Scientist: The target is a UDP-glycosyltransferases domain-containing protein from Malus.

Target sequence: MEQSKGRRVILFPLPFQSPTNSMLELADVLHPKGFSITIIYTRFNSLNPSTLNPNFTHHSIPVDLSETEVTMKDANVILSCLNARCVEPFKECLARLLSDDFNSEHPVACLISDTYFHFTRSLAESFKLPRIMLETVCATTLVV

Starting minibinder: MKYKLEFEVEINVPPYTLKFRMKVEVSEEDLKKEKSKEARKKLEKERKRVLKEMAKKIIEFLKKN

Computed backbone of the complex, before any changes:
Amino acid sequence: MEQSKGRRVILFPLPFQSPTNSMLELADVLHPKGFSITIIYTRFNSLNPSTLNPNFTHHSIPVDLSETEVTMKDANVILSCLNARCVEPFKECLARLLSDDFNSEHPVACLISDTYFHFTRSLAESFKLPRIMLETVCATTLVV
Amino acid sequence: MKYKLEFEVEINVPPYTLKFRMKVEVSEEDLKKEKSKEARKKLEKERKRVLKEMAKKIIEFLKKN
Repeated sequence: MEQSKGRRVILFPLPFQSPTNSMLELADVLHPKGFSITIIYTRFNSLNPSTLNPNFTHHSIPVDLSETEVTMKDANVILSCLNARCVEPFKECLARLLSDDFNSEHPVACLISDTYFHFTRSLAESFKLPRIMLETVCATTLVV
Repeated sequence: MKYKLEFEVEINVPPYTLKFRMKVEVSEEDLKKEKSKEARKKLEKERKRVLKEMAKKIIEFLKKN
């Protein structure tokens, strides 16, 4: 029983501070319960060494936005760009994580993705991977 | 005016689809205190509670599957 522990949960947060922090906190709750944690994020969401949990596996996908794109666009336009640019790099990353070489000790149990990454639904279905859609936006966050 | 903090969890495992939604309501009086330290602390405490409930439901689902 103990040797079959630690199924893997893959988390894919939106690359903004609040949604990212919420998913990392969820990971912090799941990890003590025996789950192996893998976080996938974009290069756009630059790594902060103080926020990296050394007990988690982290994978960066090569998706970026220029400084001009970030400062000149509203959040909805940025989300549209990320959804368009993330499809193939995320698919390749997910396929690698689901491969037998990676998956042998800690089979992937589910993908937890942000609601705004809508492309992950059909992708998870094609891999027959359970997907949990998480939305953590609150009214105070939207007003700020 | 009132506002709501909603958390929605959707689990999509063919042929099964599970949807889980939690609501946190904050009064208009608490909203006016939103910029104070105490109002932010209360909202953060509720956010953490909701995250723990979400984790509990996810764990229950994964144990059944």

Colleague: All structures and outcomes here are computed predictions, not measurements.

Scientist: What happens with leucine 5 to isoleucine and serine 27 to proline, in the binder's first and second strands?

Colleague: The modelled interface is essentially unchanged, so the starting design remains the current lead. Leu5 grazes the target's Val137; Ile5 also reaches Ala139 and Leu142, but just as lightly. Neither residue at 27 makes lasting contact.

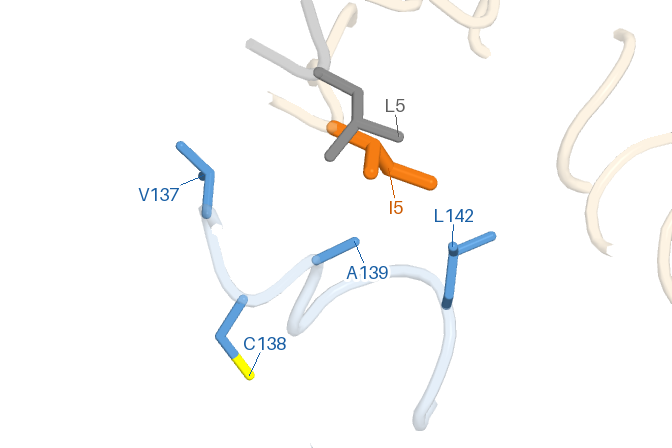
Leucine 5 to isoleucine near target Val137, Cys138, Ala139 and Leu142, with the old side chain gray, the new orange and the target blue. Only one of the repeated predictions is pictured each time, with dashes for its possible hydrogen bonds; a bond that most other predictions lack is treated as absent in the text.

Scientist: And glutamate 10 to aspartate, leucine 43 to phenylalanine, arginine 47 to tyrosine and methionine 54 to isoleucine?

Colleague: The modelled interface holds level, and the lead stays. Asp10 loses the backbone hydrogen bond and packing with target Met133. In the binder's second helix, Tyr47 still hydrogen-bonds to target Ser22 but cannot form arginine's salt bridge with Glu25. Ile54 loosens against target Leu134, and position 43 stays uninvolved. Relief of the repulsion between binder Glu44 and target Glu25 may offset these losses.

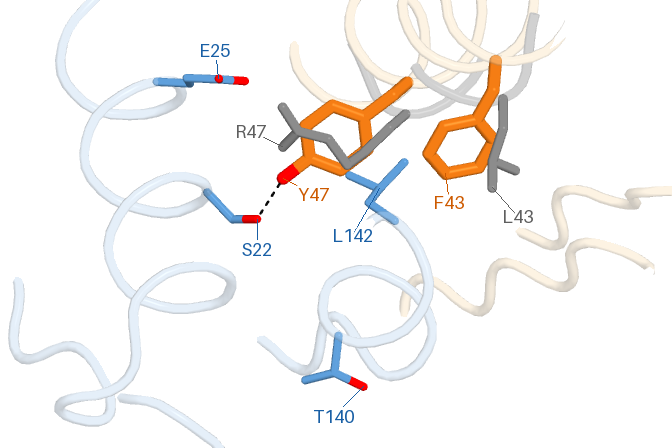
Arginine 47 to tyrosine and leucine 43 to phenylalanine, with target Ser22, Glu25, Thr140 and Leu142.

Scientist: What about valine 9 to leucine with valine 13 to tyrosine, both in the first strand?

Colleague: The modelled interface improves, making this mutant the current lead. Val9 only skims the target, whereas the longer Leu9 settles against its Ile132, plausibly burying more nonpolar surface. Tyr13 keeps the contact with target Pro130, and binder Lys4 gains a backbone hydrogen bond to target Ala139. The replacements arrive together, so neither gets sole credit.

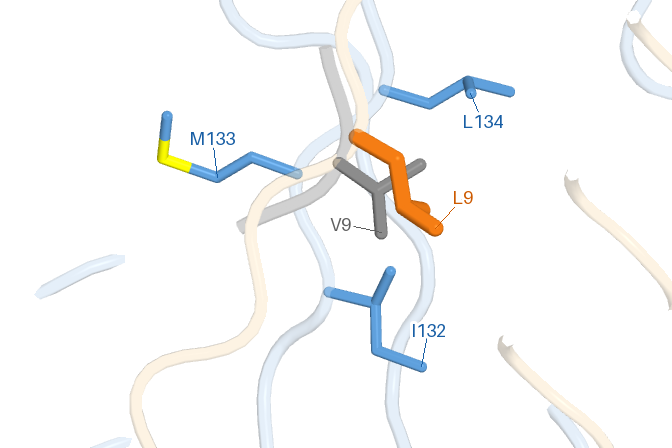
Valine 9 to leucine beside target Ile132, Met133 and Leu134.

Scientist: Glutamate 6 to asparagine, glutamate 10 to tryptophan, leucine 43 to alanine and lysine 52 to phenylalanine?

Colleague: There is no real change in the modelled interface, so none is kept. Asn6 loses a backbone bond to target Val137, while Trp10 retains one to Met133 and adds packing there. Phe52 sits more firmly on target Val29, and Ala43 makes no steady contact. Gains and losses may cancel.

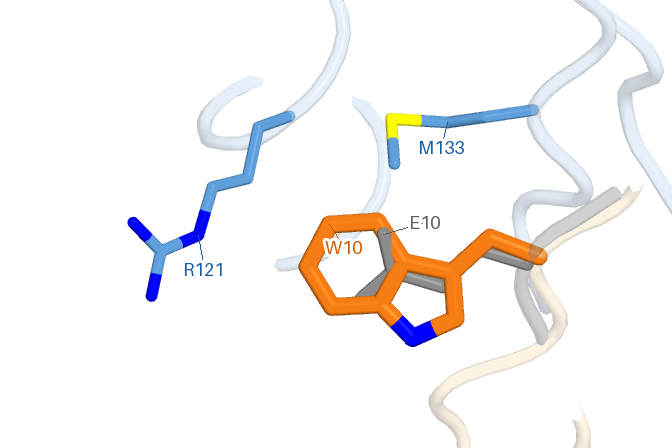
Glutamate 10 to tryptophan near target Arg121 and Met133.

Scientist: Does the binder's tyrosine 3 to phenylalanine matter?

Colleague: The modelled interface stays about the same, as does the lead. Tyr3 rests on target Ala139 and Thr140, Phe3 only on Thr140. The hydroxyl seems dispensable.

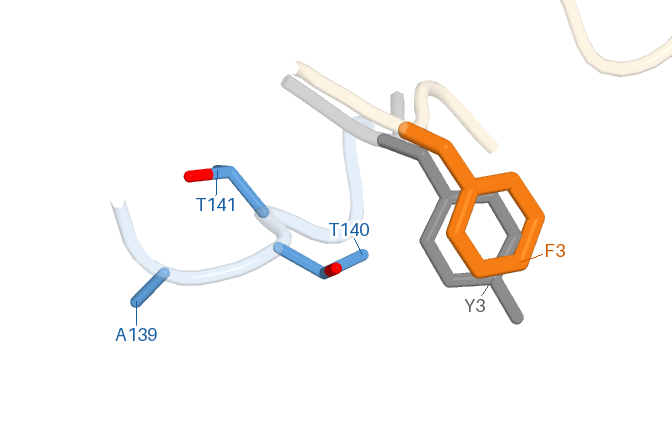
Tyrosine 3 to phenylalanine beside target Ala139, Thr140 and Thr141.

Scientist: Take leucine 5 to arginine, phenylalanine 7 to lysine, tyrosine 13 to glutamine and leucine 62 to valine.

Colleague: The modelled interface deteriorates, and the mutant is dropped. Arg5 and Gln13 disengage, and Lys7 gives up the ring's contact with target Thr136. In the second helix, the shorter Val62 keeps target Phe35 and Ala109 but loses Cys110 and a hydrogen bond to the backbone at the contact with target Arg7. The binder repositions, perhaps because its strand has lost so much nonpolar surface.

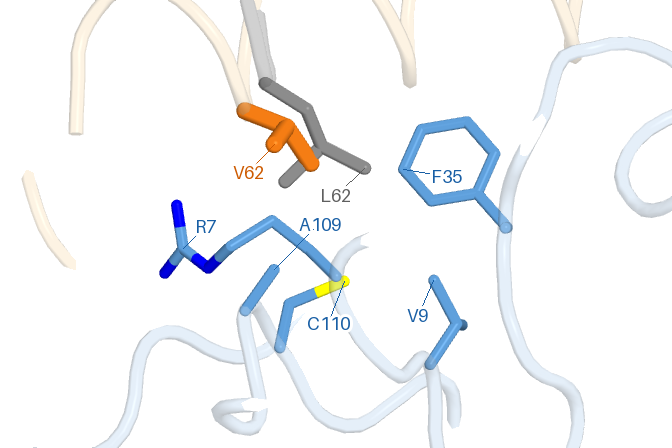
Leucine 62 to valine among target Arg7, Val9, Phe35, Ala109 and Cys110.

Scientist: At the binder's C-terminal end, phenylalanine 61 to leucine and asparagine 65 to glycine?

Colleague: Here the modelled interface deteriorates, so the lead stands. Phe61 covers target Pro130 and Ile132, which the smaller Leu61 fails to hold. Position 65 brushes target Arg7 either way, making the missing ring the likelier cause.

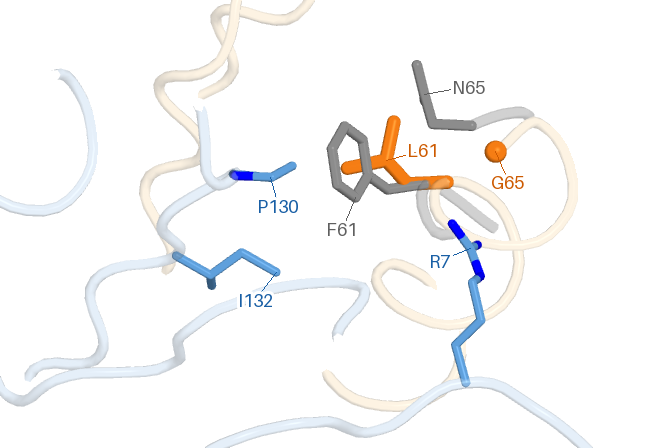
Phenylalanine 61 to leucine and asparagine 65 to glycine, with target Arg7, Pro130 and Ile132.

Scientist: How does leucine 51 to phenylalanine fare, in the second helix?

Colleague: This single replacement improves the modelled interface and gives a new lead. Leu51 lies against Ser22 and Glu25 of a target helix; Phe51 keeps both and reaches Leu26, suggesting the ring fills spare hydrophobic space. Binder Tyr3 also meets target Cys138, and binder Glu44 no longer crowds target Glu25.

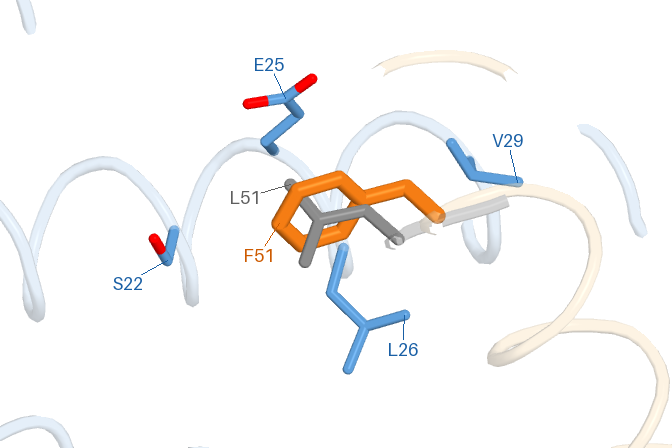
Leucine 51 to phenylalanine against target Ser22, Glu25, Leu26 and Val29.

Scientist: And glutamate 8 to tryptophan with leucine 9 to phenylalanine?

Colleague: The modelled interface deteriorates sharply; both are discarded. Trp8 keeps the backbone bond to target Glu135 and removes a like-charge pairing, but Phe9 leaves target Ile132 for Leu134. Binder Ala55 also loses target Leu30, so the added bulk may disturb the neighbouring helix.

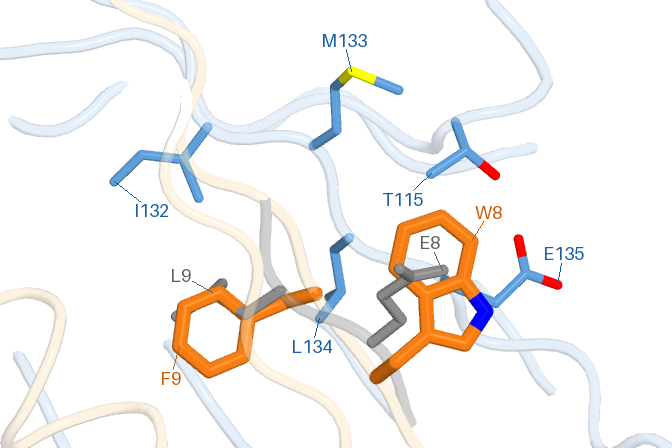
Glutamate 8 to tryptophan and leucine 9 to phenylalanine, with target Thr115 and Ile132 through Glu135.

Scientist: What of lysine 2 to threonine and glutamate 44 to glutamine?

Colleague: With these the modelled interface improves, and they enter the lead. Lys2 makes only glancing contacts, while Thr2 pairs backbones with target Thr141, adds a further hydrogen bond to that backbone and touches Val143. Gln44, like the glutamate, makes no steady contact, though removing a negative charge near target Glu25 could contribute.

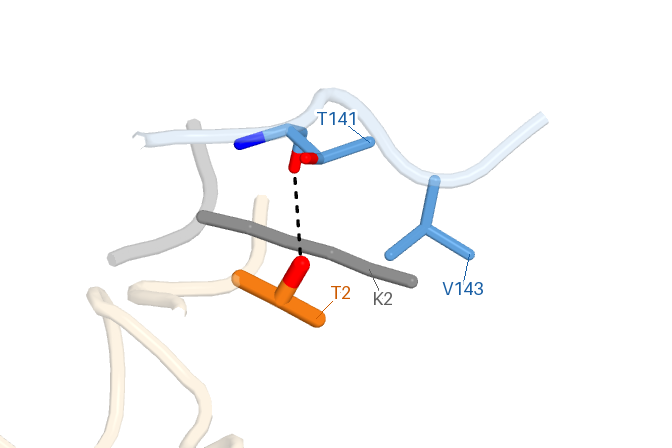
Lysine 2 to threonine beside target Thr141 and Val143.

Scientist: Leucine 5 to histidine, leucine 9 to tyrosine, glutamate 10 to glutamine and glutamate 28 to aspartate?

Colleague: The modelled interface deteriorates drastically, and the lead is retained. In the lead, these positions engage target Cys138, Ile132, Met133 and Thr140 respectively. The mutant cannot be placed reliably, so its contacts are unknown. Polar groups replacing the leucines are a possible cause.

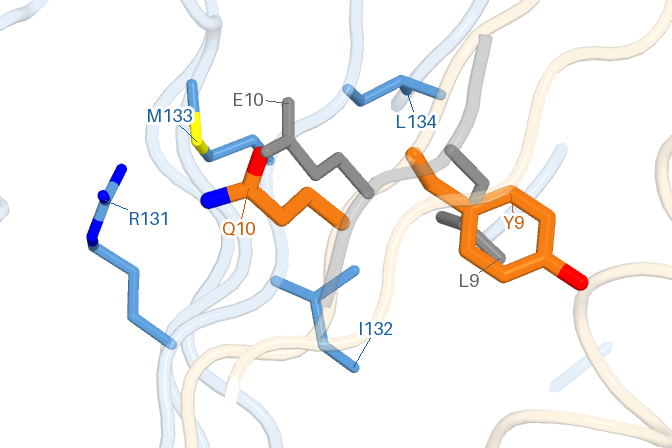
Glutamate 10 to glutamine and leucine 9 to tyrosine, with target Arg131 through Leu134.

Scientist: Consider glutamate 8 to isoleucine and leucine 9 to proline.

Colleague: A large deterioration of the modelled interface rules this mutant out. The positions release target Glu135 and Ile132, backbone bonds to target Val137 and Ala139 vanish, and the binder docks differently. Proline lacks an amide hydrogen and fits strands poorly, which probably disrupts the pairing.

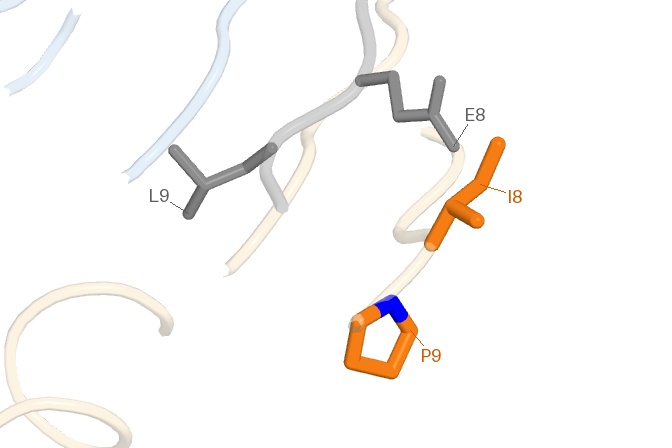
Glutamate 8 to isoleucine and leucine 9 to proline, with the old binder overlaid on the new pose and no target residue close enough to draw.

Scientist: What about threonine 2 to lysine with glutamate 6 to threonine?

Colleague: The modelled interface is about as before, and the lead stays. Lys2 keeps the backbone pairing with target Thr141 but loses the extra bond and Val143. Thr6 preserves the backbone bond to target Val137. Threonine 2's additional contacts therefore seem inessential, unless Thr6 compensates.

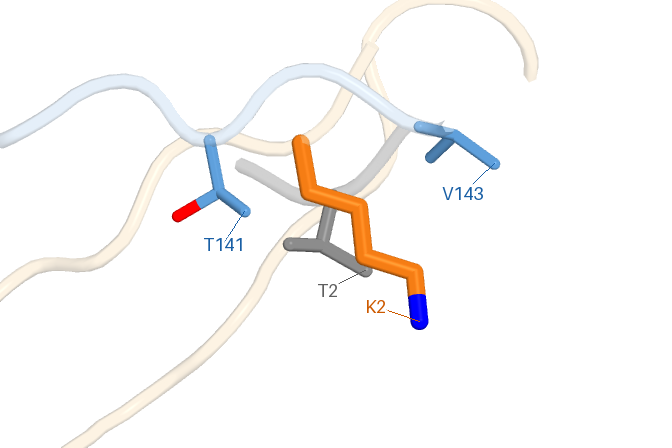
Threonine 2 to lysine near target Thr141 and Val143.

Scientist: Methionine 1 to glycine, isoleucine 11 to methionine, tyrosine 13 to phenylalanine and lysine 52 to glutamate?

Colleague: Together they make the modelled interface deteriorate, so none is adopted. Gly1 loses target Leu142, Met11 and Phe13 keep target Ile132 and Pro130, and Glu52 gains a salt bridge to target Lys33. However, binder Ala55 and Ile59 come off target Val29 and Leu30, which may outweigh that gain.

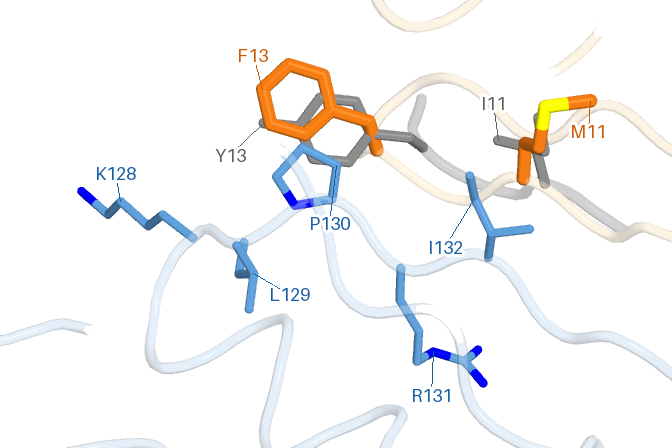
Tyrosine 13 to phenylalanine and isoleucine 11 to methionine, along target Lys128 through Ile132.

Scientist: And isoleucine 11 to leucine alone?

Colleague: The modelled interface deteriorates severely, leaving the lead in place. Leu11 still touches target Ile132, but binder Phe61 loses that residue, Ile59 loses target Leu30, and Lys4 loses its backbone bond to target Ala139. Isoleucine's branch next to the backbone suits strands, and its shape may help seat the helix alongside.

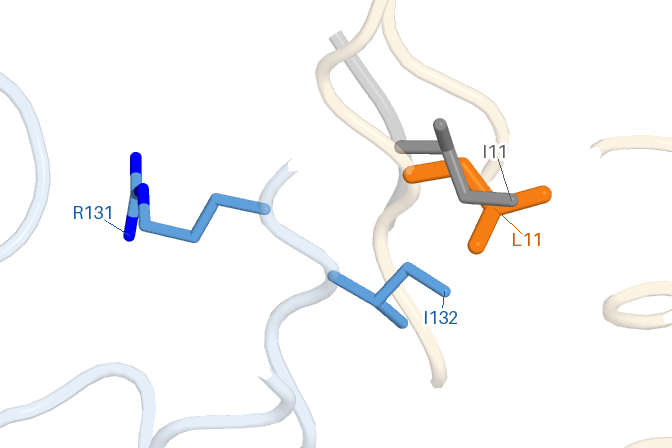
Isoleucine 11 to leucine beside target Arg131 and Ile132.

Scientist: How about methionine 1 to phenylalanine, leucine 5 to asparagine, isoleucine 11 to threonine and isoleucine 59 to methionine?

Colleague: The modelled interface deteriorates greatly, and the mutant is set aside. The binder moves, with Phe1 leaving target Leu142 for Phe16 and Ala75. Asn5, Thr11 and Met59 lose target Cys138, Ile132 and Leu30 respectively. Threonine is branched like isoleucine but smaller and polar, so branching alone may not suffice.

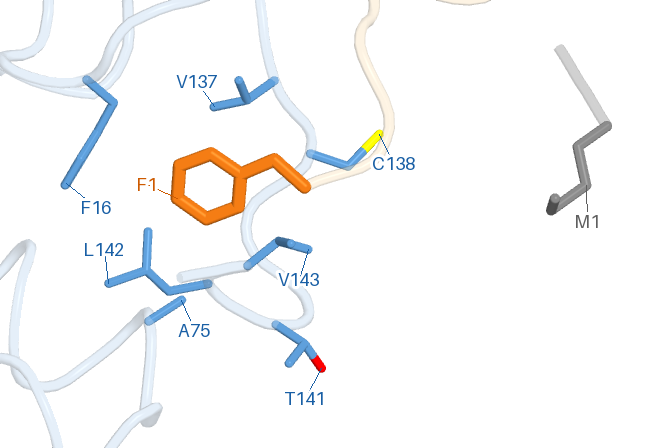
Methionine 1 to phenylalanine, with the old binder overlaid on the new pose, near target residues including Phe16, Ala75 and Leu142.

Scientist: Methionine 1 to glycine, leucine 5 to phenylalanine, glutamate 6 to threonine and glutamate 8 to serine?

Colleague: The modelled interface improves, and this becomes the current lead. Ser8 keeps the backbone bond to target Glu135 without facing it with another negative charge. Phe5 retains target Cys138 and Thr6 the bond to Val137, while Gly1 lets go of Leu142. Binder Arg47 loses its bond to target Ser22. Charge relief and the larger ring may help, but neither is isolated.

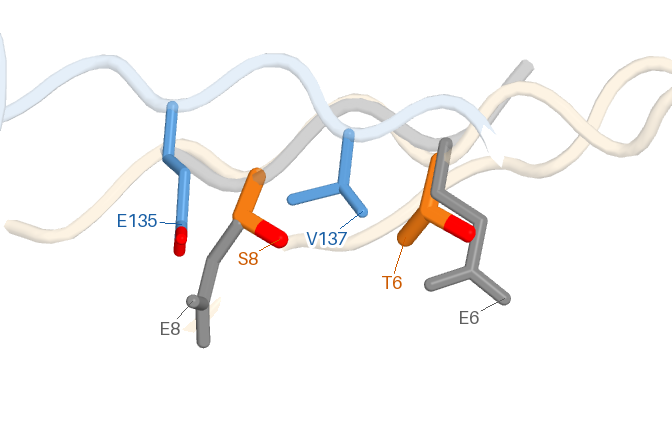
Glutamate 8 to serine and glutamate 6 to threonine, opposite target Glu135 and Val137.

Scientist: What do leucine 9 to valine and asparagine 65 to aspartate do?

Colleague: The modelled interface deteriorates steeply, so neither is kept. Val9 still meets target Ile132, and Asp65 still grazes target Arg7. The contacts do not explain the drop.

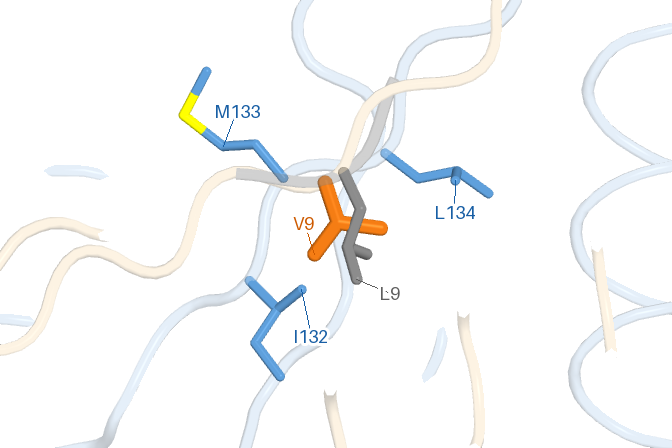
Leucine 9 to valine beside target Ile132, Met133 and Leu134.

Scientist: And lysine 4 to phenylalanine, serine 8 to lysine, leucine 9 to tryptophan and leucine 62 to phenylalanine?

Colleague: The deterioration of the modelled interface is large, and the lead holds. Lys8 forms a salt bridge with target Glu135, and Trp9 spans Ile132 and Leu134. But Phe4 loses the backbone bond to target Ala139, and Phe62 trades its hydrogen bond with target Arg7 for packing. Binder Ala55, Ile58 and Phe61 all lose contacts, suggesting the bulky rings displace the helix.

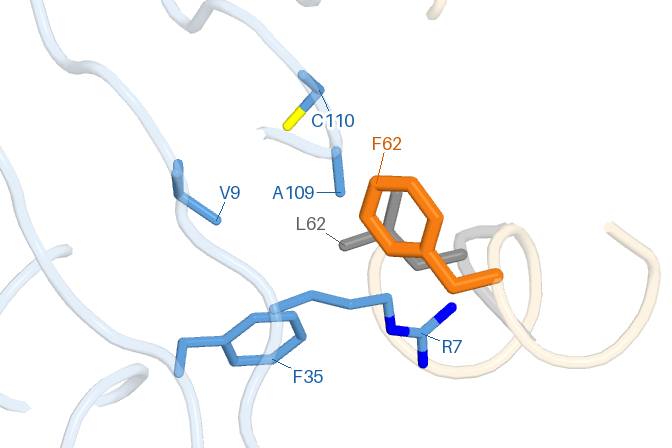
Leucine 62 to phenylalanine among target Arg7, Val9, Phe35, Ala109 and Cys110.

Scientist: Which design is best overall?

Colleague: The current lead, which carries Gly1, Thr2, Phe5, Thr6, Ser8, Leu9, Tyr13, Gln44 and Phe51. Its modelled interface improves greatly on the start and is confidently predicted.

Final sequence: GTYKFTFSLEINYPPYTLKFRMKVEVSEEDLKKEKSKEARKKLQKERKRVFKEMAKKIIEFLKKN

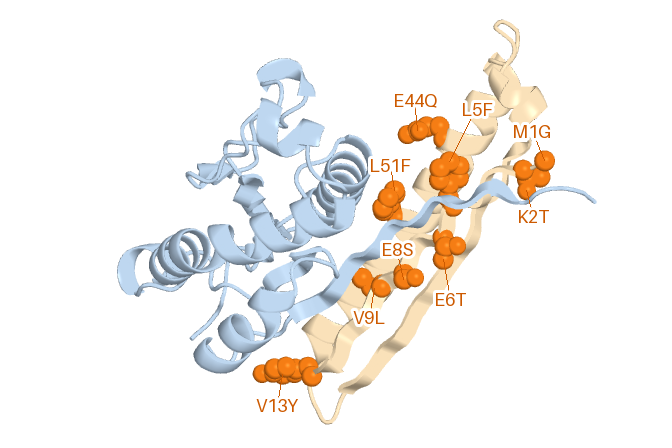
The final complex, with the target pale blue, the binder pale orange and side chains that differ from the start as orange spheres.

Scientist: So what does this target want from a binder?

Colleague: The predictions favor a strand whose positions 2, 4, 6, 8 and 10 pair backbones with target Thr141, Ala139, Val137, Glu135 and Met133. Position 8 does well small and uncharged. The binder's Phe5, Phe7, Leu9, Ile11 and Tyr13 supply nonpolar packing, and fit seems strictest around target Ile132: even leucine at 11 fails, and every mutant that replaces Leu9 fares far worse, though always with other changes.

On the binder's helix, they favor Phe51 against target Leu26, Phe61 over Pro130 and Ile132, and Leu62 by Phe35, supported by nonpolar residues at 54, 55, 58 and 59. Arg47 offers a salt bridge to target Glu25 but appears replaceable. The predictions argue against proline within the pairing strand, polar residues at its packing positions and rings at 9, and a new salt bridge does not appear to make up for lost packing.